Q: A lone tryptophan marks the site on my target, a DUF3303 domain-containing protein, and I have a 94-residue minibinder designed against it.

Target: MSTSFVHHCPWTARGAGIRLPKVLMPLFVAQHRHPPESCSAFLSESELLSRVSATAAARHGIGIEAEALIEVEHRLLLVVEAAEQETVEGFLGFLRQSGELEVLPASTVEEAVERLHVLDESKERGDE

Starting binder: RRSVEPIVELEVIREDGRDYFGINFLRPYRDGVASVEIFVFDSRGRFAARVYVDSRGRRFAEDVSGRISRRFLERILRKARELLRLFEEYLRSQ

Structure prediction before any mutation:
């Protein structure tokens, strides 16, 4: 295991539909937001990022695929790979002590279209 | 009247021969406001852009990396507005 931890982003082949990285676990998106008072008084940005580092996540069986830090809004967004949502909640649950945490399963575009699209209520000849 | 959960969807966005990833957050009404927020990442997973629209007509778009053209931001913003319309139709059907 060298220092070459350039994670192949599973996104690079998506849209193409031919070959995808072997993503064996579901994806989740976690978002945390805390009041500015909590940030300046209790957790700095660097302490927060340390606690949710790739190394820390790996100990919980979580792969971090992408991260967005929005400093002026005190928001952190993580795209993670994990076996179950409960795994992500267990790793990130401490964030609820200083703010809000939302963990949602991430859908592919096709799955999301099925949930939003009227066609999921398929018009059959009906049941007469 | 029933509470609908937020929806998060993943999307590949192609622009000028490059692939980007969109993370589309669709949030049902909260205090009378439904919204769509799109986080855009480049192919290396770096945060590149963010757009927001809501049911009260607020919107913004931000070039986070400093390398996202105005035209691309406008395209993403139009996508967010279209997603919001579709989502609001869905919410009315619930």
């Amino acid at each position: 295991m060298s220092t070459s931890f350039v994670h192949h982003c599973p996104w690079t082949a998506r849209g193409a539909g031919i070959r995808l990285p072997k993503v064996l676990m579901p994806l989740f998106v976690a978002q945390h937001r805390h009041p500015p008072e909590s940030c300046s008084a209790f957790l700095s940005e660097s302490e927060l990022l340390s606690r949710v580092s790739a190394t820390a996540a790996a100990r919980h069986g979580i792969g971090i695929e992408a991260e967005a830090l929005i400093e002026v809004e005190h928001r952190l967004l993580l795209v993670v790979e994990a076996a179950e949502q409960e795994t992500v909640e267990g790793f990130l649950g401490f964030l609820r002590q200083s703010g809000e945490l939302e963990v949602l399963p991430a859908s592919t575009v096709e799955e999301a279209v099925e949930r939003l699209h009227v066609l999921d209520e398929s018009k059959e000849r009906g049941d007469e | 009247r029933r509470s609908v959960e937020p929806i998060v969807e993943l999307e590949v966005i192609r622009e000028d021969g490059r692939d980007y990833f969109g993370i589309n957050f669709l949030r049902p009404y909260r205090d009378g406001v439904a919204s769509v927020e799109i986080f855009v990442f480049d192919s290396r997973g770096r945060f590149a852009a963010r757009v927001y629209v809501d049911s009260r007509g607020r919107r913004f778009a931000e070039d986070v990396s400093g390398r996202i053209s105005r035209r691309f931001l406008e395209r993403i913003l139009r996508k967010a507005r279209e997603l919001l319309r579709l989502f609001e139709e869905y919410l009315r059907s619930q």

How do they meet?

A: The binder's first strand pairs with the target backbone at S107 and V109, and binder F21 rests against that tryptophan, W11. All structures and binding effects here are computed, not measured. Each candidate is compared with the parent, the best design so far.

Q: Binder F47, in a loop, lies against target A68 and I70. In your opinion, does F47V push affinity up or down?

A: Down, by prediction. Valine only grazes A68 and the binder shifts, bringing its F39 against target R75 and its F41 against target L77. Valine is probably too short to cover the ring's patch.

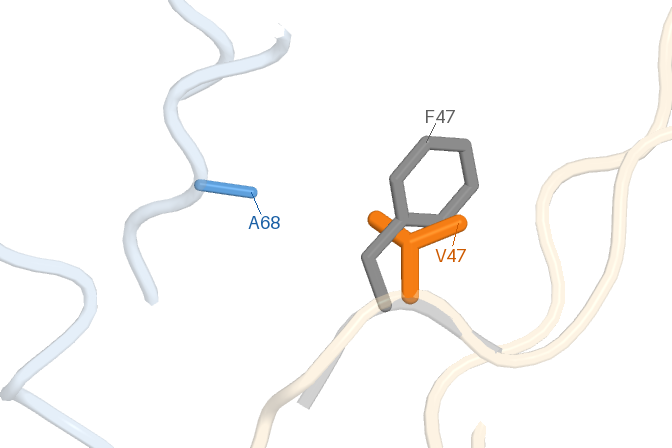
F47V beside target A68, with the old side chain gray, the new one orange and target residues blue. These views use one predicted model apiece and draw its polar contacts as dashes; the text counts only contacts that most of the models share.

Q: So if I introduce F47R at that same patch, does binding go down?

A: Yes, predicted binding drops. Arginine reaches target I70 but loses A68, and the binder moves, adding contacts with target W11, I18 and L20. A flexible, charged chain seems a poor substitute for a flat, nonpolar ring here.

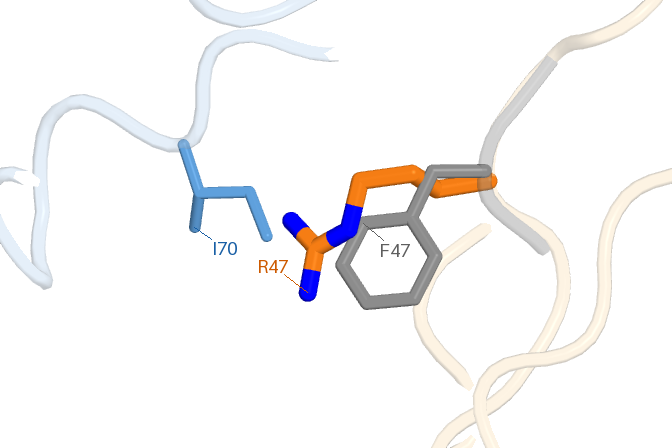
F47R with target I70.

Q: Binder F41, on the third strand, covers target A66 and A68. Suppose F41Y is introduced. What happens to binding?

A: It is expected to weaken greatly. No reliable bound arrangement emerges, so there are no contacts to interpret. Perhaps the added hydroxyl finds neither room nor a hydrogen-bond partner against those alanines.

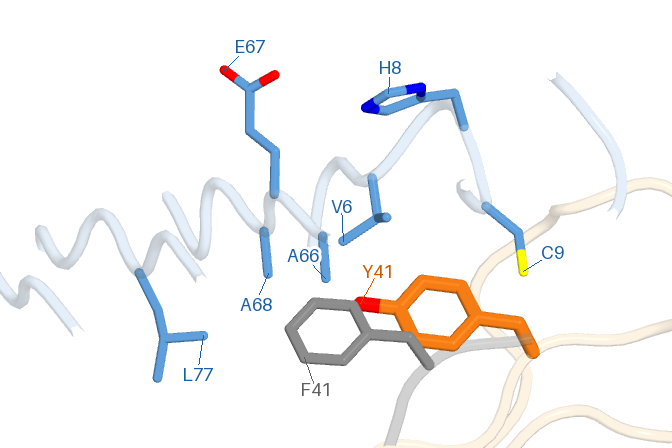
F41Y among target residues including A66, E67, A68 and L77.

Q: Binder G45, in a loop, just brushes target A66 and E67. Summarise the binding consequence of G45Y.

A: Reduced binding is predicted, although tyrosine forms a hydrogen bond to target R14. The loop may depend on glycine's small size or backbone freedom.

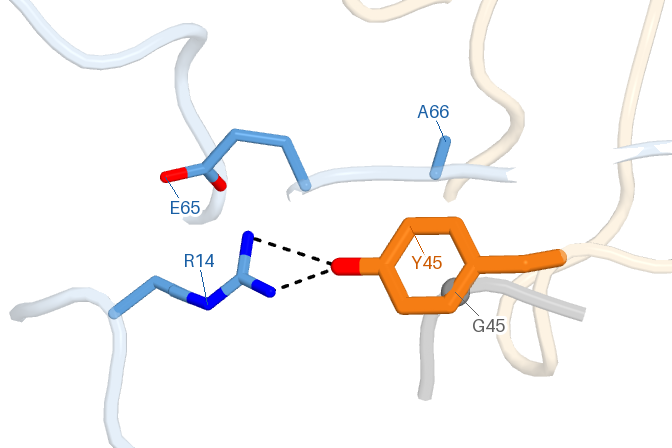
G45Y with target R14, E65 and A66.

Q: Binder E37, on the third strand, forms a salt bridge with target R75. Is E37R worth synthesizing if my goal is higher predicted affinity?

A: No, it is predicted to bind worse. The arginine pairs with target E73 but sits near the positive R75, and the binder shifts, its F47 leaving target A68. Turning attraction to R75 into repulsion likely outweighs the new bridge.

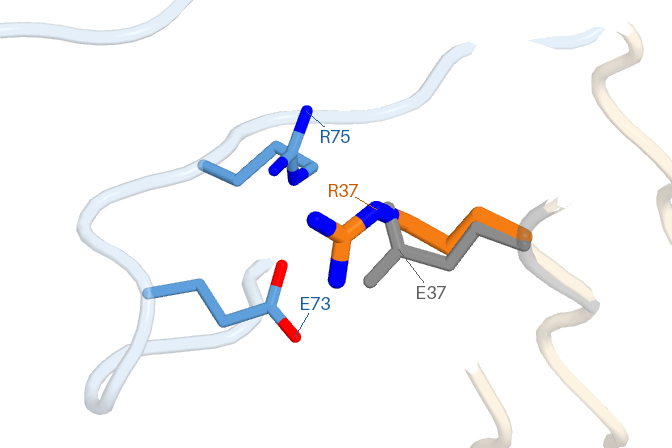
E37R with target E73 and R75.

Q: Is E37A, replacing that same partner of target R75, expected to increase affinity?

A: No, a decrease is expected. Alanine makes no lasting target contact, and the hydrophobic contacts reshuffle as the binder moves. Since this substitution adds no positive charge, the original salt bridge itself appears useful.

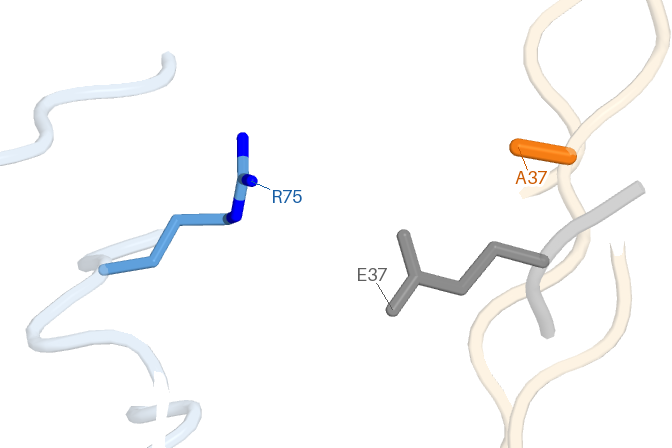
E37A with target R75.

Q: Back to binder G45 and its light touch on target A66 and E67. Does G45V send affinity up or down?

A: Far down, in the prediction, and no dependable placement of the binder emerges. Valine's branching restricts the backbone, so this may again reflect a loop that needs glycine, though contacts cannot confirm it.

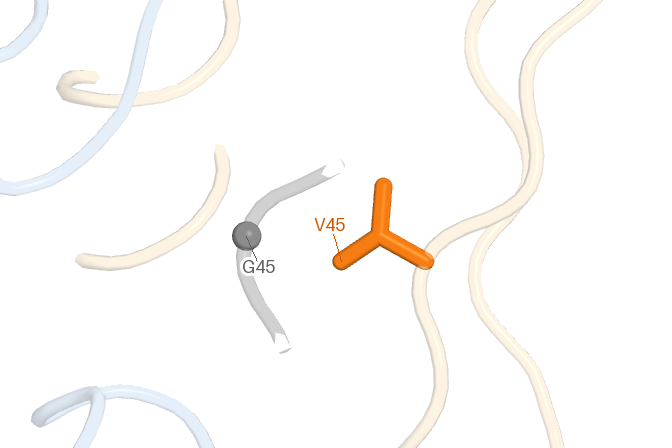
G45V, laid onto the parent's pose.

Q: If I introduce F41R where the binder's ring meets target A66 and A68, does binding go down?

A: Yes, it is predicted to drop sharply, with no trustworthy bound structure. Burying a charge is costly, and together with F41Y this suggests a spot that dislikes polar groups.

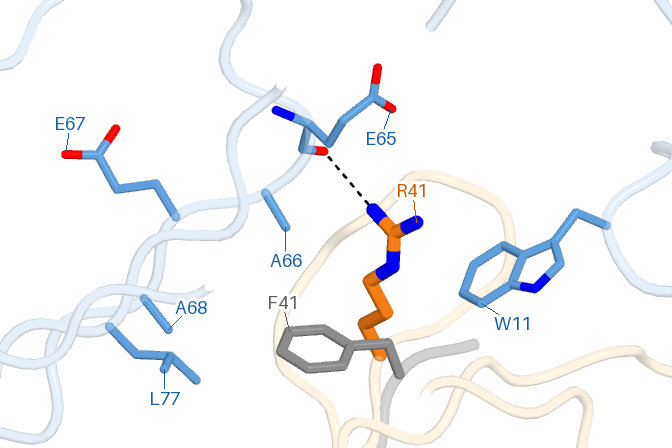
F41R among target residues including W11, A66, A68 and L77.

Q: Binder R27, on the second strand, makes a salt bridge to target E102. Suppose the candidate is R27Y. What happens?

A: Modelled binding weakens. Tyrosine hydrogen-bonds to target Q31 and E102, and the binder shifts. Those bonds apparently fail to make up for the charge pair.

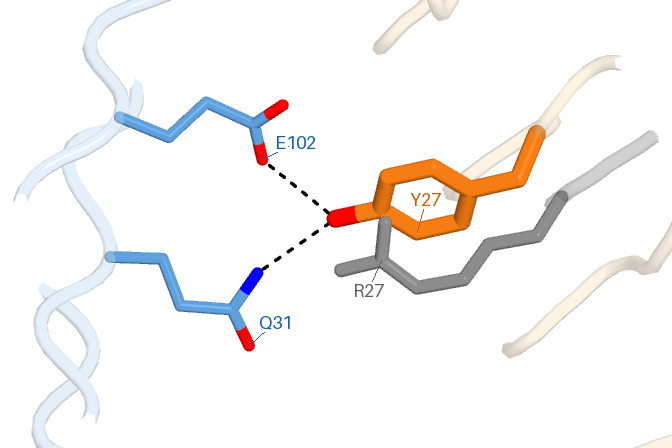
R27Y with target Q31 and E102.

Q: On the same strand, binder F25 presses against target V29, L77 and L104. Summarise the consequence of F25M.

A: Greatly enhanced binding is predicted, and this candidate becomes the parent. Methionine only skims target Q31, L77, E102 and L104, while binder E37 comes near the like-charged target E73. These contacts don't explain the gain. Possibly a slimmer, flexible side chain relieves crowding.

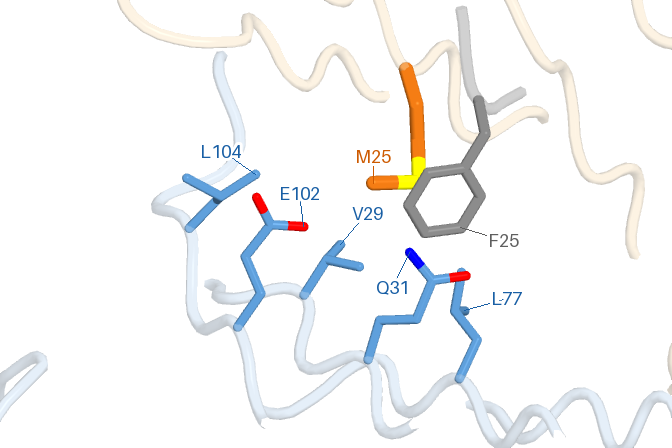
F25M with target V29, Q31, L77, E102 and L104.

Q: Binder R50, on the fourth strand, lies on target I70 and bridges to E73, close to the positive R75. Is R50D worth making on the new parent?

A: No, it is predicted to bind much worse. Aspartate keeps no lasting hold on the target, and the binder shifts. An acid might seem suited to nearby R75, but it likely lacks the reach, and it surrenders both the I70 packing and the E73 bridge.

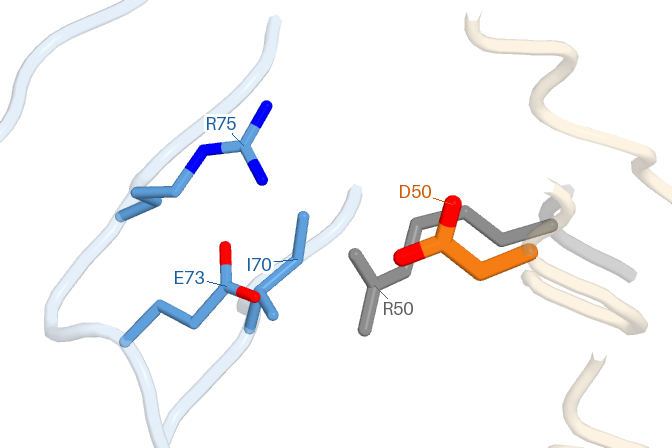
R50D with target I70, E73 and R75.

Q: Binder E37 now sits near target E73 while still pairing with R75. Is E37Y expected to raise affinity?

A: No, it is expected to lower it. Tyrosine leans on E73 and hydrogen-bonds to it, with the binder displaced. Arginine, alanine and tyrosine all forfeit the R75 bridge, which is their likely common weakness.

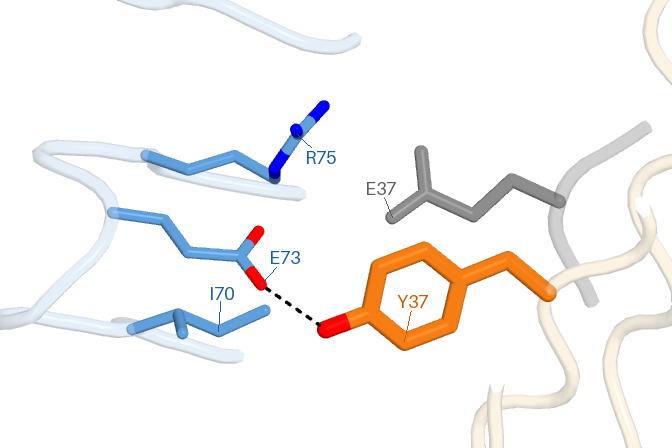
E37Y with target I70, E73 and R75.

Q: Binder F39, on the third strand, contacts target I70 and L77. Which way do you think F39W moves affinity?

A: Steeply down, according to the prediction. Tryptophan keeps those neighbours and adds target A68 and R75, so lost packing is not the explanation. The larger ring may keep the surrounding interface from seating well.

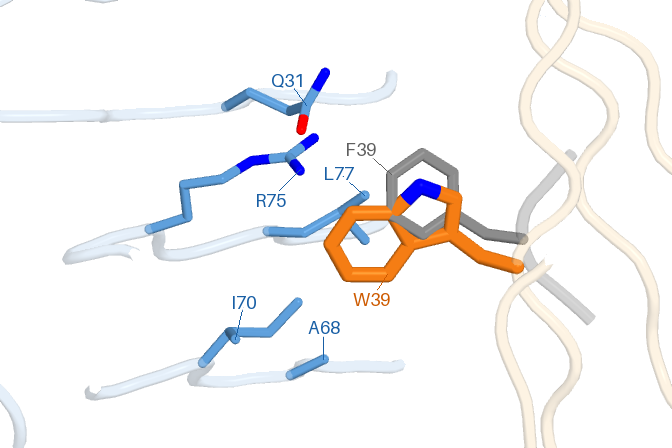
F39W with target Q31, A68, I70, R75 and L77.

Q: Binder E9, on the first strand, rests on target A112. If I introduce E9F, does binding go down?

A: No, predicted binding goes up, so E9F joins F25M in the parent. Phenylalanine covers target V109 as well as A112. That nonpolar helical surface probably suits a ring better than a carboxylate.

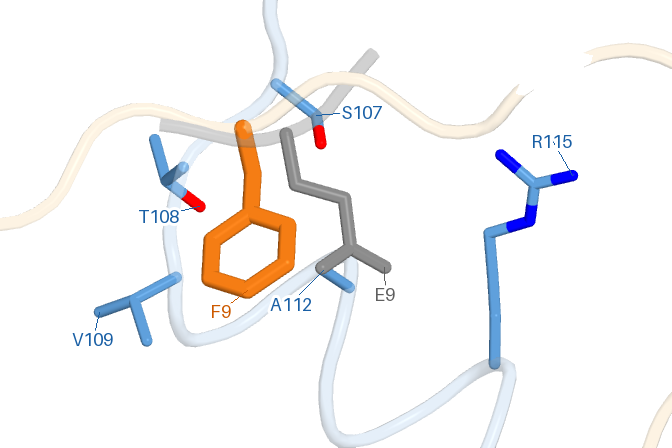
E9F with target S107, T108, V109, A112 and R115.

Q: Binder Y52, on the fourth strand, has no consistent target contact. Suppose I introduce Y52R. What happens to binding?

A: Little change at all is predicted, and the parent stays. The arginine comes near the like-charged target R75, but it may be exposed enough for water to soften the repulsion.

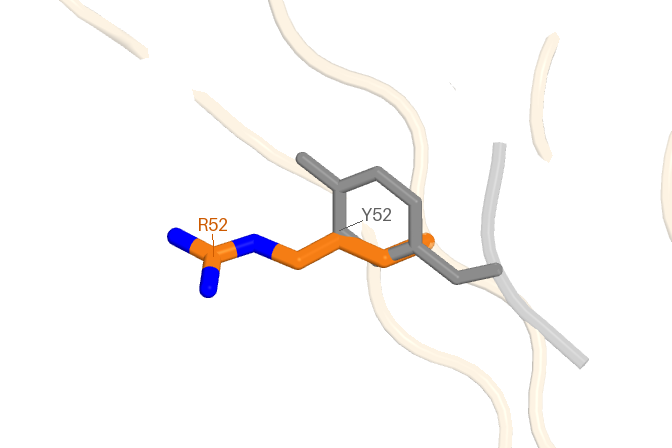
Y52R on the binder.

Q: Binder I23, on the second strand, touches target V29 and V79 in this parent. Summarise the consequence of I23V.

A: Essentially unaltered binding is predicted, so isoleucine stays. Valine keeps V29 and loses V79, suggesting that a slightly smaller hydrophobic side chain suffices.

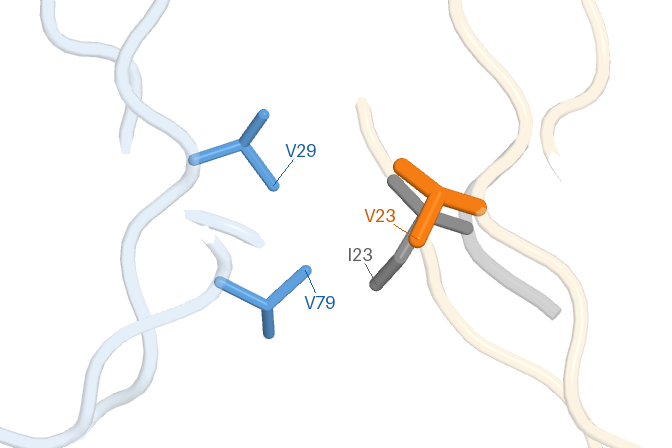
I23V with target V29 and V79.

Q: Which design comes out best overall?

A: F25M+E9F, which is predicted to bind far better than the start and has a confidently modelled interface.

Its sequence: RRSVEPIVFLEVIREDGRDYFGINMLRPYRDGVASVEIFVFDSRGRFAARVYVDSRGRRFAEDVSGRISRRFLERILRKARELLRLFEEYLRSQ

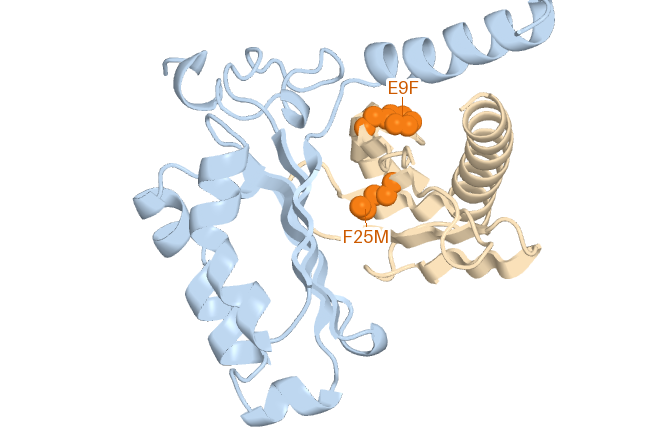
The whole complex, with the target pale blue, the binder pale orange and the F25M+E9F side chains as orange spheres.

Q: What does this target want from a binder?

A: The predictions favor a paired strand beside a closely fitted hydrophobic face. Binder V8 and L10 make backbone hydrogen bonds to the target's S107 to V109 stretch, and phenylalanine at binder position 9 covers the adjoining helix. Binder F39, F41 and F47 cover the target strand running from A66 to I70, and phenylalanine beats every alternative tried at those positions. Binder position 25 prefers flexible methionine to phenylalanine, while position 23 accepts isoleucine or valine. Binder F21 and Y90 also meet target W11 and L116 respectively, though neither is varied here.

Around that face, the predictions favor complementary charges: binder R27 with target E102, binder E37 with target R75, and binder R50 with target E73. They argue against breaking those pairs and, on the binder's hydrophobic side, against enlarging F39, adding polarity at F41, shrinking or charging F47, or putting a bulky residue in place of G45. Extra contacts alone are no assurance of better predicted binding.